The target was a barstar family protein from a Geminicoccaceae bacterium, possibly a single domain of it.

Target sequence: MSGWPRVARLDGRQRTKAAVMRKLRRDLRLPRHFGGNLDALFDSLTTDVGGPVRVSWHVTKGAAAGLGDDLAPLRRTMEEAAAERPDLEVAIRG

Starting nanobody, numbered sequentially rather than by an antibody scheme: QVQLVESGGGLVQPGGSLRLSCAASGFTISNYLSSWVRQAPGEGFEWVSSIYPDGSTSDGDSAKGRFTTSRDDAKNTLYLQMSNLQPEDTGVYYCATLILFTPFDFRISWGQGTQVTVSS

Co-folded model of the target and the binder:
């Protein structure tokens, strides 16, 4: 049964902010008007998506290097969204 | 080995009630997040409700005020009590459980679904 619940898997192949946002949009099936910025991500995770959501992120050394200064804001946005709703779970390693 | 089996669907008139069951085997259902999800003919899947290990529930818009999700831990079974059913509720109802091996290693187990038809 594809597509439920909404699960995003970030496995280190996403090495830019844009790549992370595209993977999240695809895996979580965010709407086409999703702007791909941190505010849009927070809103989508906290308000727009009903039901259980899980994000699993393995931040490899390559991904951390590629993301650079974008890594911390992305991580913080997802962690803050998970703090807003109990049915969103974010697991990050690396 | 892990299995979810839905039952209790059927034909009901508008305004009627049904109770769906989801019997779990091969794992303890109360350890994980479980959800009821439905699919109308020609439509995508719609989240109906979820129940967490601690027994708390979260309901989608279609379920609020009309459907109640519960769990009987002794029977390892989920229930969906549906009331005031309308033709728009017609569809196949599935239960699904997120089984965690670790926070990063998990799978989703689905039942086969049970048909609910609301028709005058």
């Amino acid at each position: 049964m594809s597509g439920w619940p909404r699960v995003a898997r970030l496995d280190g192949r996403q090495r830019t902010k844009a790549a992370v946002m595209r993977k999240l949009r695809r895996d979580l099936r965010l709407p086409r008007h999703f702007g791909g910025n941190l505010d849009a991500l927070f809103d989508s995770l906290t308000t727009d998506v009903g039901g259980p959501v899980r994000v699993s992120w393995h931040v490899t050394k390559g991904a951390a290097a590629g993301l650079g200064d974008d890594l911390a804001p992305l991580r913080r946005t997802m962690e803050e969204a998970a703090a807003e709703r109990p049915d969103l779970e974010v697991a990050i390693r690396g | 080995q892990v299995q979810l089996v839905e039952s209790g669907g059927g034909l009901v008139q508008p305004g009627g009630s049904l109770r769906l069951s989801c019997a779990a085997s091969g794992f303890t259902i109360s350890n994980y997040l479980s959800s009821w999800v439905r699919q109308a003919p020609g439509e995508g899947f719609e989240w109906v409700s979820s129940i967490y290990p601690d027994g708390s529930t979260s309901d989608g818009d279609s379920a609020k005020g009309r459907f109640t999700t519960s769990r009987d831990d002794a029977k390892n079974t989920l229930y969906l009590q549906m009331s005031n059913l309308q033709p728009e509720d017609t569809g196949v109802y599935y239960c699904a459980t997120l089984i965690l091996f670790t926070p990063f290693d998990f799978r989703i187990s689905w039942g086969q679904g049970t048909q609910v038809t609301v028709s005058s």

All structures and binding outcomes here were computed, and none was measured.

## Candidate 1: positions 56 and 98

With arginine in place of the binder's Ser56 (CDR2) and isoleucine in place of Leu98 (CDR3), predicted binding moved neither up nor down from the starting design, which remained the reference. Ser56 had made no lasting contact, and arginine only grazed target Pro86. Position 98 traded a faint touch on target Arg54 for packing against target Pro5, with no apparent net benefit.

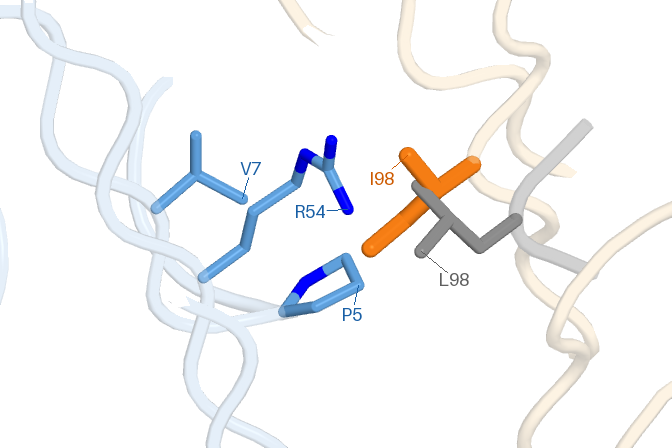
Isoleucine (orange) in place of Leu98 (gray), with target Pro5, Val7 and Arg54 (blue). These views use one predicted model apiece and draw its polar contacts as dashes; the description keeps to bonds found in a majority of the models.

## Candidate 2: positions 33 and 100

When isoleucine was introduced in place of Leu33 (CDR1) and tyrosine in place of Leu100 (CDR3), predicted binding declined. The leucines had rested against target Pro52 and Arg54, respectively. The candidate could not be placed reliably on the target, so its contacts offered no explanation. Neither change was kept.

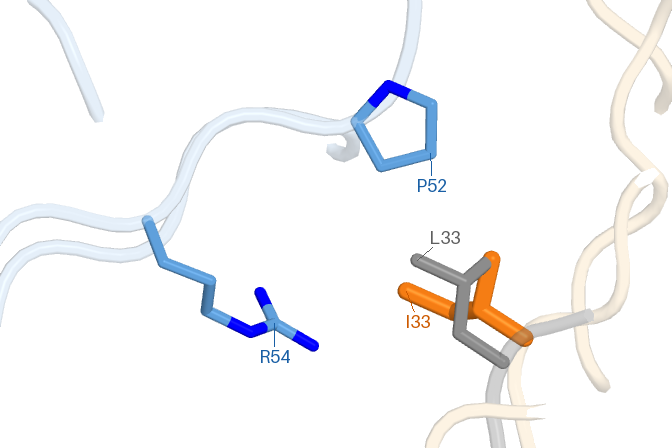
Isoleucine in place of Leu33, with target Pro52 and Arg54.

## Candidate 3: positions 100 and 104

Tyrosine in place of both Leu100 and Phe104 in CDR3 made predicted binding much weaker. Phe104 had lain across target Ala91, Ile92 and Arg93, a stretch of strand. An added hydroxyl can be costly to bury against such a surface, but with no dependable model of the complex, this remained conjecture. The reference stood.

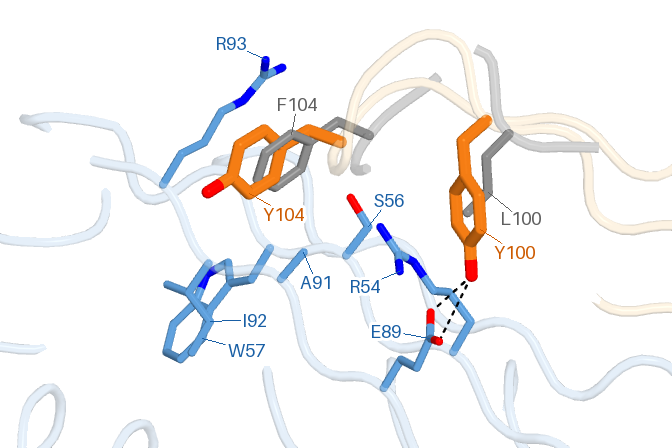
Tyrosines in place of Leu100 and Phe104, with target Arg54, Ala91, Ile92 and Arg93.

## Candidate 4: positions 50 and 104

Checked in silico, valine in place of Ser50 (CDR2) and glutamate in place of Phe104 looked like a severe downgrade and were discarded. Ser50 had sat against target Pro52. Glutamate put a charge where a ring had covered the target's strand, plausibly a poor exchange, although the candidate's placement was too uncertain to confirm it.

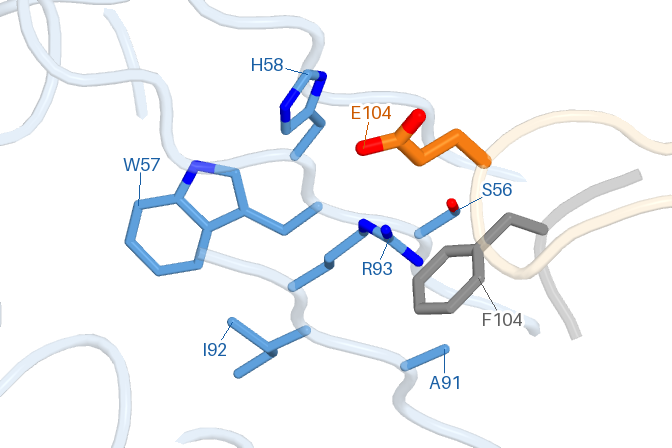
Glutamate in place of Phe104, with target Ala91, Ile92 and Arg93.

## Candidate 5: positions 58 and 100

Given asparagine in place of Ser58 (CDR2) and methionine in place of Leu100, the candidate roughly matched the reference in predicted binding. Asparagine turned a glancing contact with target Asp87 into a hydrogen bond, while methionine loosened the packing on target Arg54. The effects may have cancelled, or both may have been small. The reference was retained.

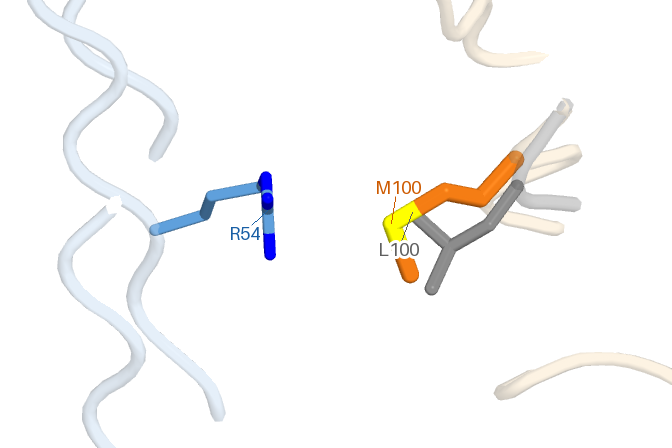
Methionine in place of Leu100, with target Arg54.

## Candidate 6: positions 33 and 35

In the modelled complex, asparagine in place of Leu33 and tyrosine in place of Ser35, both in CDR1, made the binder hold the target more tightly. Serine had scarcely reached target Trp4 and Pro52, whereas tyrosine packed against both, as suits an aromatic side chain among other rings. Asn33 left target Pro52 and formed a hydrogen bond with target Glu89. These gains apparently outweighed lost framework contacts with target Met1 and Gly50, and the candidate became the reference.

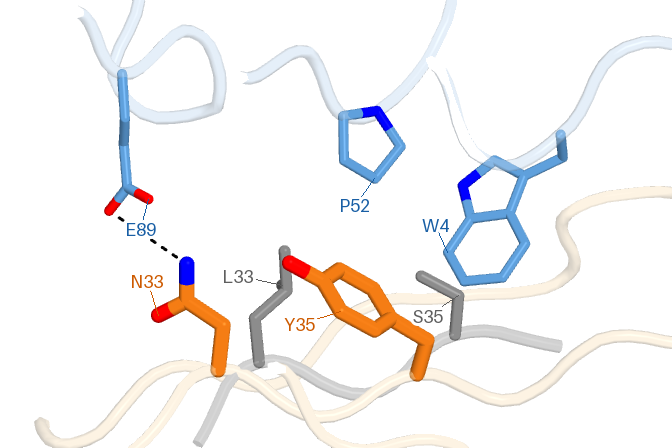
Tyrosine in place of Ser35 and asparagine in place of Leu33, with target Trp4, Pro52 and Glu89.

## Candidate 7: positions 52 and 98

According to the model, binding with leucine in place of Tyr52 (CDR2) and isoleucine in place of Leu98 moved sharply downward. Position 52 lost its light touch on target Asp87, and position 98 shifted from grazing target Arg54 and Glu89 to grazing target Pro5. Such small differences did not explain so large a fall. Both changes were dropped.

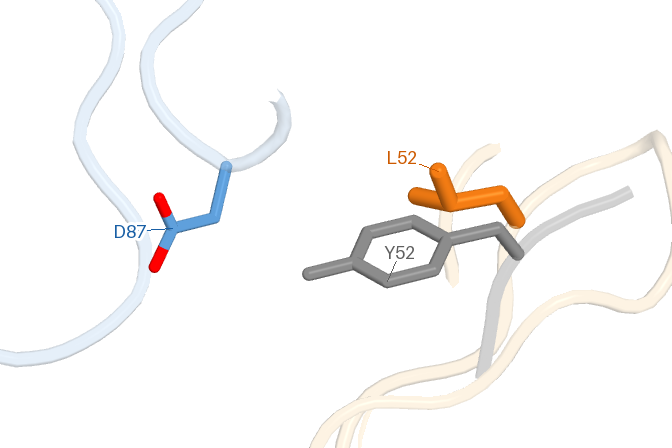
Leucine in place of Tyr52, with target Asp87.

## Candidate 8: positions 98 and 100

When isoleucine in place of Leu98 was combined with valine in place of Leu100, predicted binding improved, giving a new reference. Ile98 settled against target Pro52, while Val100, like the leucine before it, only brushed target Arg54. The binder's Asn33 switched its hydrogen bond from target Glu89 to the backbone of target Pro86. The branched side chains may have seated CDR3 better, but neither could be credited alone.

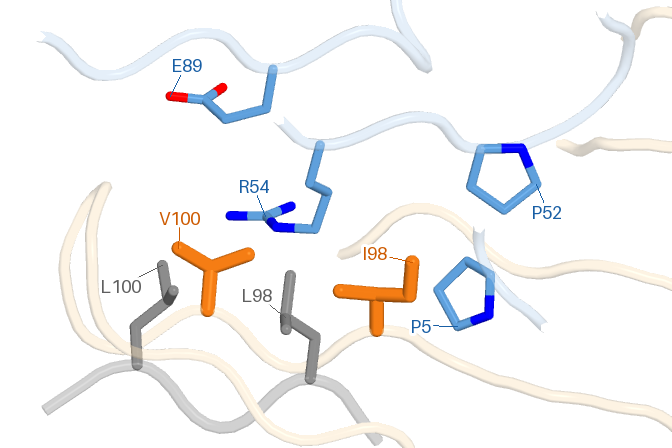
Isoleucine in place of Leu98 and valine in place of Leu100, with target Pro5, Pro52, Arg54 and Glu89.

## Candidate 9: positions 52 and 96

On this prediction, leucine in place of Tyr52 and isoleucine in place of Ala96 (CDR3) made binding far weaker. In the reference, Tyr52 lay against target Pro86 and Asp87 and hydrogen-bonded to the latter, while Ala96 touched target Trp4. Leucine could not supply that bond, and isoleucine may have crowded the tryptophan, but no trustworthy arrangement emerged to test either idea. The changes were set aside.

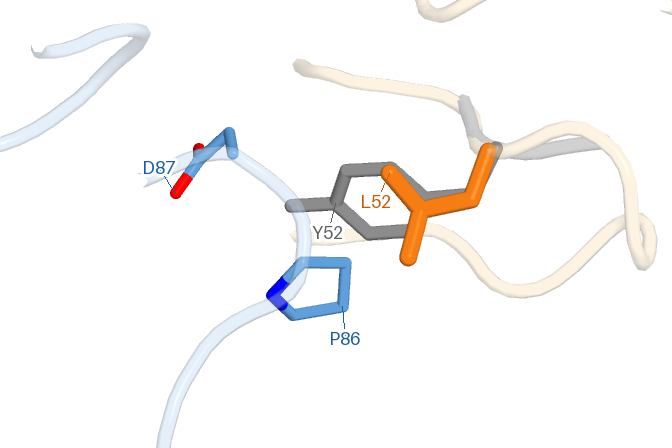
Leucine in place of Tyr52, laid onto the earlier design's pose, with target Pro86 and Asp87.

## Candidate 10: positions 35 and 50

Valine in place of Tyr35 and tyrosine in place of Ser50 amounted, in silico, to a major downgrade. Valine met target Pro5 but gave up the ring's contacts with target Trp4, Pro52 and Asp87. Tyr50 reached target Pro5, Gly51 and Pro52 but lost serine's hydrogen bond to target Asp87. A ring at position 50 apparently could not stand in for one at 35, and the reference stayed.

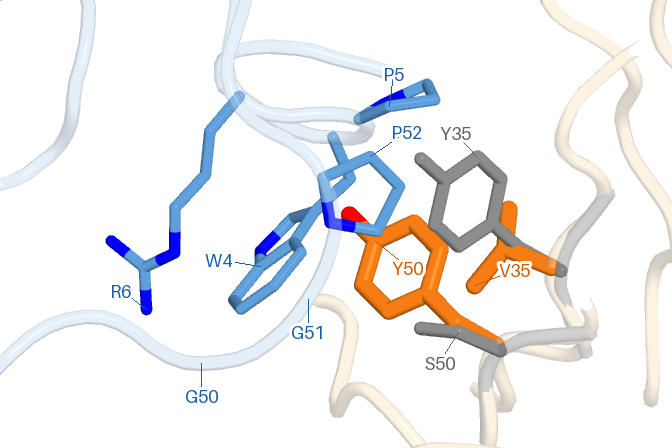
Tyrosine in place of Ser50 and valine in place of Tyr35, with the old binder laid onto the new pose and target Trp4, Pro5, Gly51 and Pro52 shown.

## Candidate 11: positions 96 and 104

With tryptophan in place of Ala96 and methionine in place of Phe104, the reference remained by far the better predicted binder. Trp96 spread over target Trp4, Pro5 and Pro52, but the binder shifted and its Tyr35 lost target Trp4. Met104 lay along target Ser56, Trp57 and His58, abandoning target Ala91, Ile92 and Arg93. The added bulk may have displaced more useful packing.

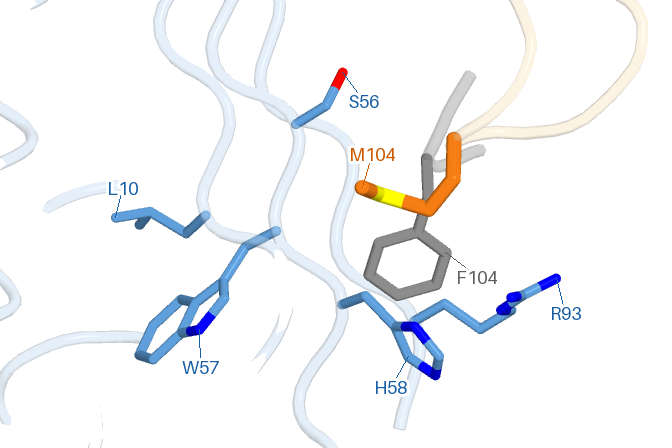
Methionine in place of Phe104, with the old binder laid onto the new pose and target Ser56, Trp57, His58 and Arg93 shown.

## Candidate 12: positions 103 and 104

Isoleucine in place of Pro103 (CDR3) and glutamine in place of Phe104 greatly loosened the binder's predicted hold, and neither was kept. Proline had made only light contacts, whereas Ile103 packed against target Ser56, Ala91 and Arg93. Gln104 retained target His58 but left the strand containing target Ile92. New backbone hydrogen bonds to target Ser56 and Arg9 seemingly did not repay the loss of the ring, or perhaps of proline's rigidity.

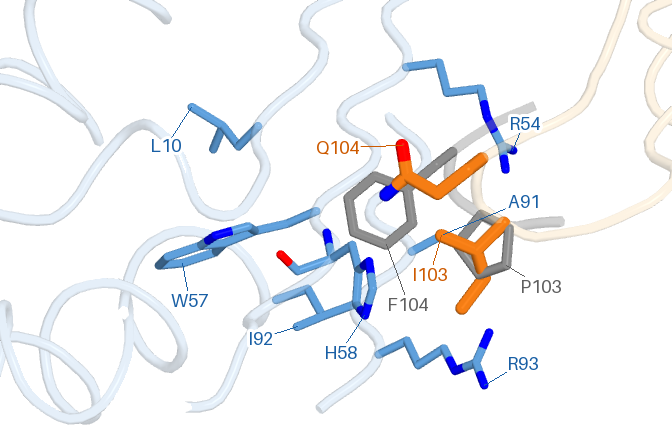
Isoleucine in place of Pro103 and glutamine in place of Phe104, with the old binder laid onto the new pose and target His58, Ala91, Ile92 and Arg93 shown.

## Candidate 13: positions 33 and 52

With leucine in place of both Asn33 and Tyr52, modelled binding moved upward, and the candidate became the reference. Leu33 exchanged a hydrogen bond to target Pro86 for packing against target Pro52 and Asp87. Leu52 still covered target Pro86 and Asp87, though without tyrosine's hydrogen bond, and the binder's Tyr35 gained a bond to the backbone of target Trp4. Leu52 had fared badly in candidates 7 and 9, both of which carried Asn33, so its value may have depended on a nonpolar partner at position 33.

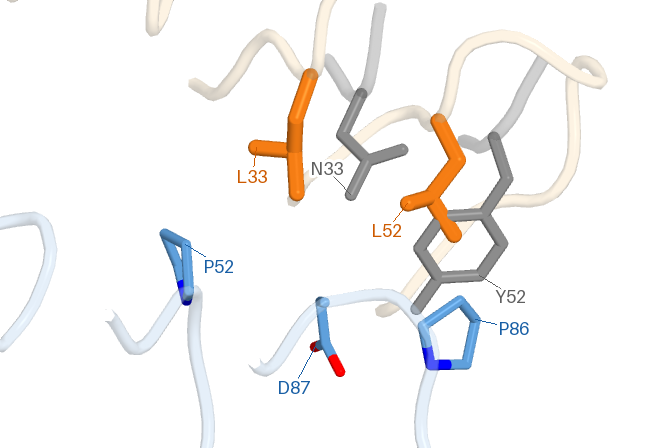
Leucines in place of Asn33 and Tyr52, with target Pro52, Pro86 and Asp87.

## Candidate 14: positions 35 and 103

When methionine was introduced in place of Tyr35 and tryptophan in place of Pro103, predicted binding declined steeply. Methionine kept target Pro52 but lost both the packing and the hydrogen bond at target Trp4. Trp103 preserved the backbone bond to target Arg54 and spread over target Trp57, His58, Ala91 and Arg93, while the binder's Phe104 lost target Ala91 and Ile92. The larger ring may have displaced its neighbor. Neither change was adopted.

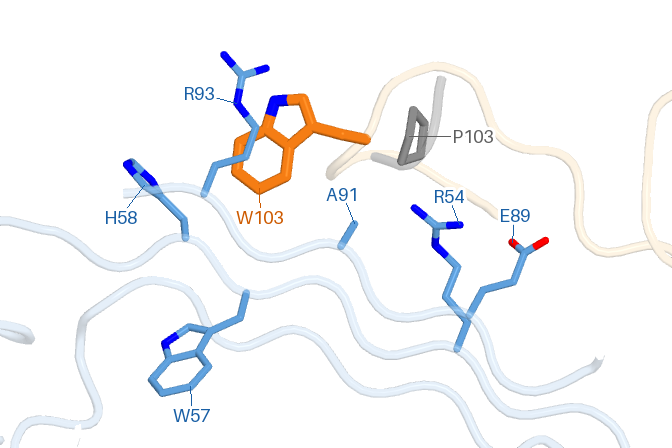
Tryptophan in place of Pro103, with target Arg54, Trp57, His58, Ala91 and Arg93.

## Candidate 15: positions 35 and 106

On this prediction, leucine in place of Tyr35 and aspartate in place of Phe106 (CDR3) weakened binding, leaving the reference unchanged. Leucine touched target Pro5 and Pro52 but lost target Trp4. Asp106 formed salt bridges with target Arg9 and Arg54 where phenylalanine had packed against target Val7 and Arg54. Exposed salt bridges compete with water, and these apparently could not offset the removal of the aromatic side chains.

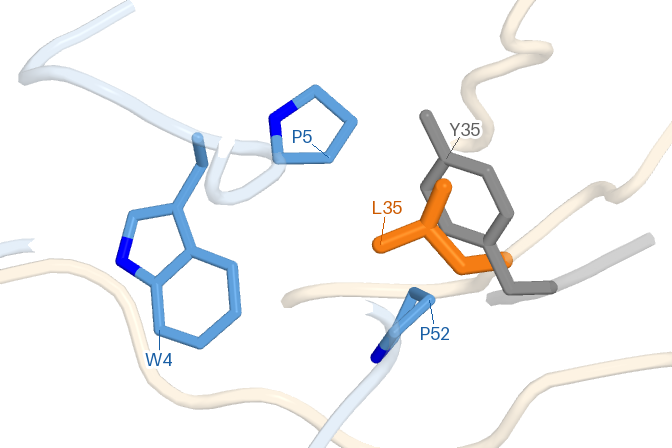
Leucine in place of Tyr35, with target Trp4, Pro5 and Pro52.

## Candidate 16: positions 58 and 104

Evaluated in silico, alanine in place of Ser58 and aspartate in place of Phe104 looked like a downgrade and were not kept. Position 58 grazed target Asp87 both before and after. Asp104 gained a hydrogen bond to target Ser56 and a salt bridge to target Arg93, but no longer covered target Ala91 and Ile92. That lost nonpolar packing was the likelier cause.

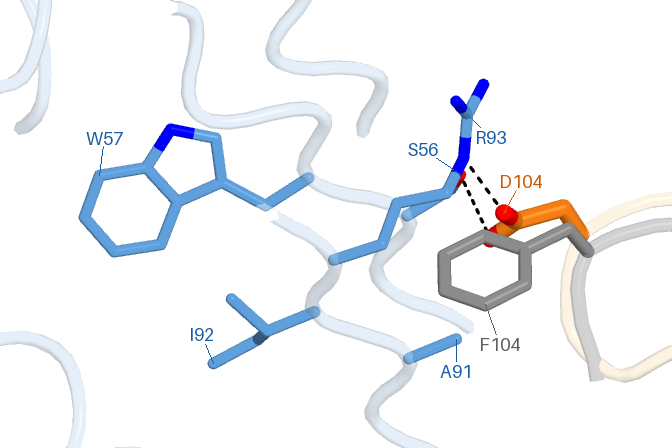
Aspartate in place of Phe104, with target Ser56, Ala91, Ile92 and Arg93.

## Candidate 17: positions 50 and 104

Leucine in place of Ser50 and isoleucine in place of Phe104 left the reference the better predicted binder. Leu50 packed against target Pro52 and Asp87, where serine had only skimmed the proline. Ile104 kept target Arg93 but missed target Ala91 and Ile92, suggesting that nonpolar character was insufficient without the reach of a flat ring.

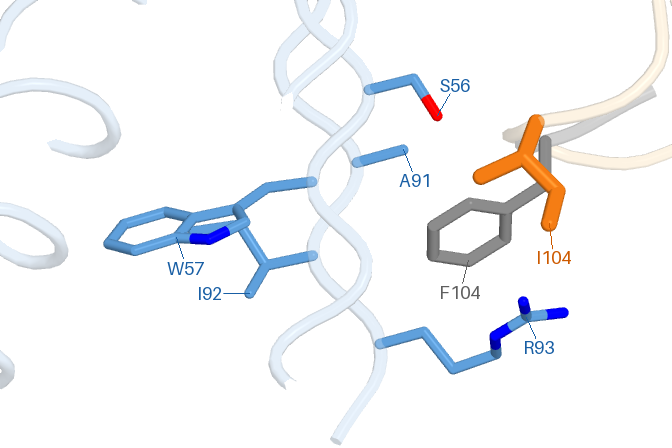
Isoleucine in place of Phe104, with target Ala91, Ile92 and Arg93.

## Candidate 18: positions 33 and 108

In the model, asparagine in place of Leu33 and arginine in place of Ile108 (CDR3) rendered the binder much less adherent, and both were rejected. Asn33 traded packing on target Pro52 and Asp87 for a hydrogen bond to target Glu89. Isoleucine had rested on target Pro5, whereas arginine stretched along target Gly3, Trp4, Pro5 and Val7 and bonded to the proline's backbone. Meanwhile the binder's Tyr35 and Val37 lost target Trp4. Either that disruption or the renewed pairing of Asn33 with Leu52 could have been responsible.

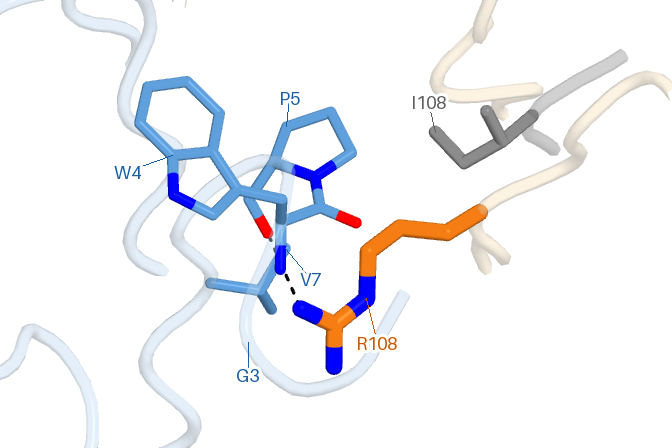
Arginine in place of Ile108, with target Gly3, Trp4, Pro5 and Val7.

## What the predictions favored

Candidate 13 was the best design overall, with a confidently modelled interface and far better predicted binding than the start. It carried tyrosine in place of Ser35, leucine in place of Tyr52, isoleucine in place of Leu98 and valine in place of Leu100, with Leu33 restored.

Final sequence: QVQLVESGGGLVQPGGSLRLSCAASGFTISNYLSYWVRQAPGEGFEWVSSILPDGSTSDGDSAKGRFTTSRDDAKNTLYLQMSNLQPEDTGVYYCATIIVFTPFDFRISWGQGTQVTVSS

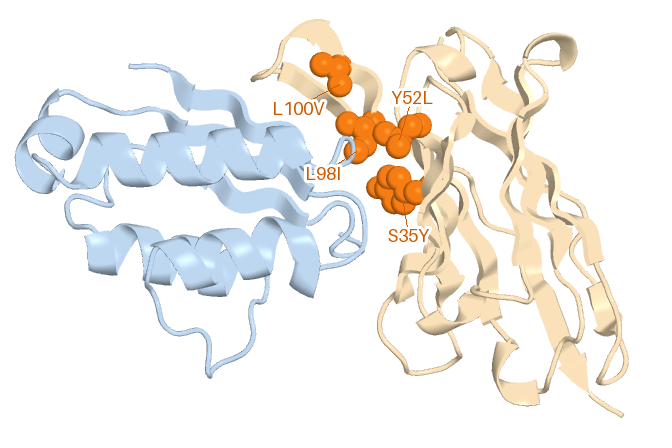
The final complex, with the target pale blue, the binder pale orange and the side chains that differ from the start as orange spheres.

Because changes came in pairs, preferences at single positions remained inferences. The predictions favored aromatic side chains at two binder sites. Tyr35 packed between target Trp4 and Pro52 and bonded to the tryptophan's backbone, with framework Val37 and Trp47 also against that tryptophan. Phe104 covered target Ala91, Ile92 and Arg93. Every candidate that replaced either ring fared worse.

Around these sites, the predictions favored nonpolar packing: Leu33 and Leu52 together against target Pro52, Pro86 and Asp87, Ile98 and Ile108 against target Pro5, and Phe106 against target Val7 and Arg54. Pro103 supplied a backbone hydrogen bond to target Arg54, and the modest bulk of valine sufficed at position 100.

The predictions argued against larger side chains at binder positions 50, 96 and 103, tyrosine at 100, arginine at 108, and Asn33 paired with Leu52. They also discouraged trading the rings at 104 and 106 for acids, even where salt bridges formed with the target's arginines.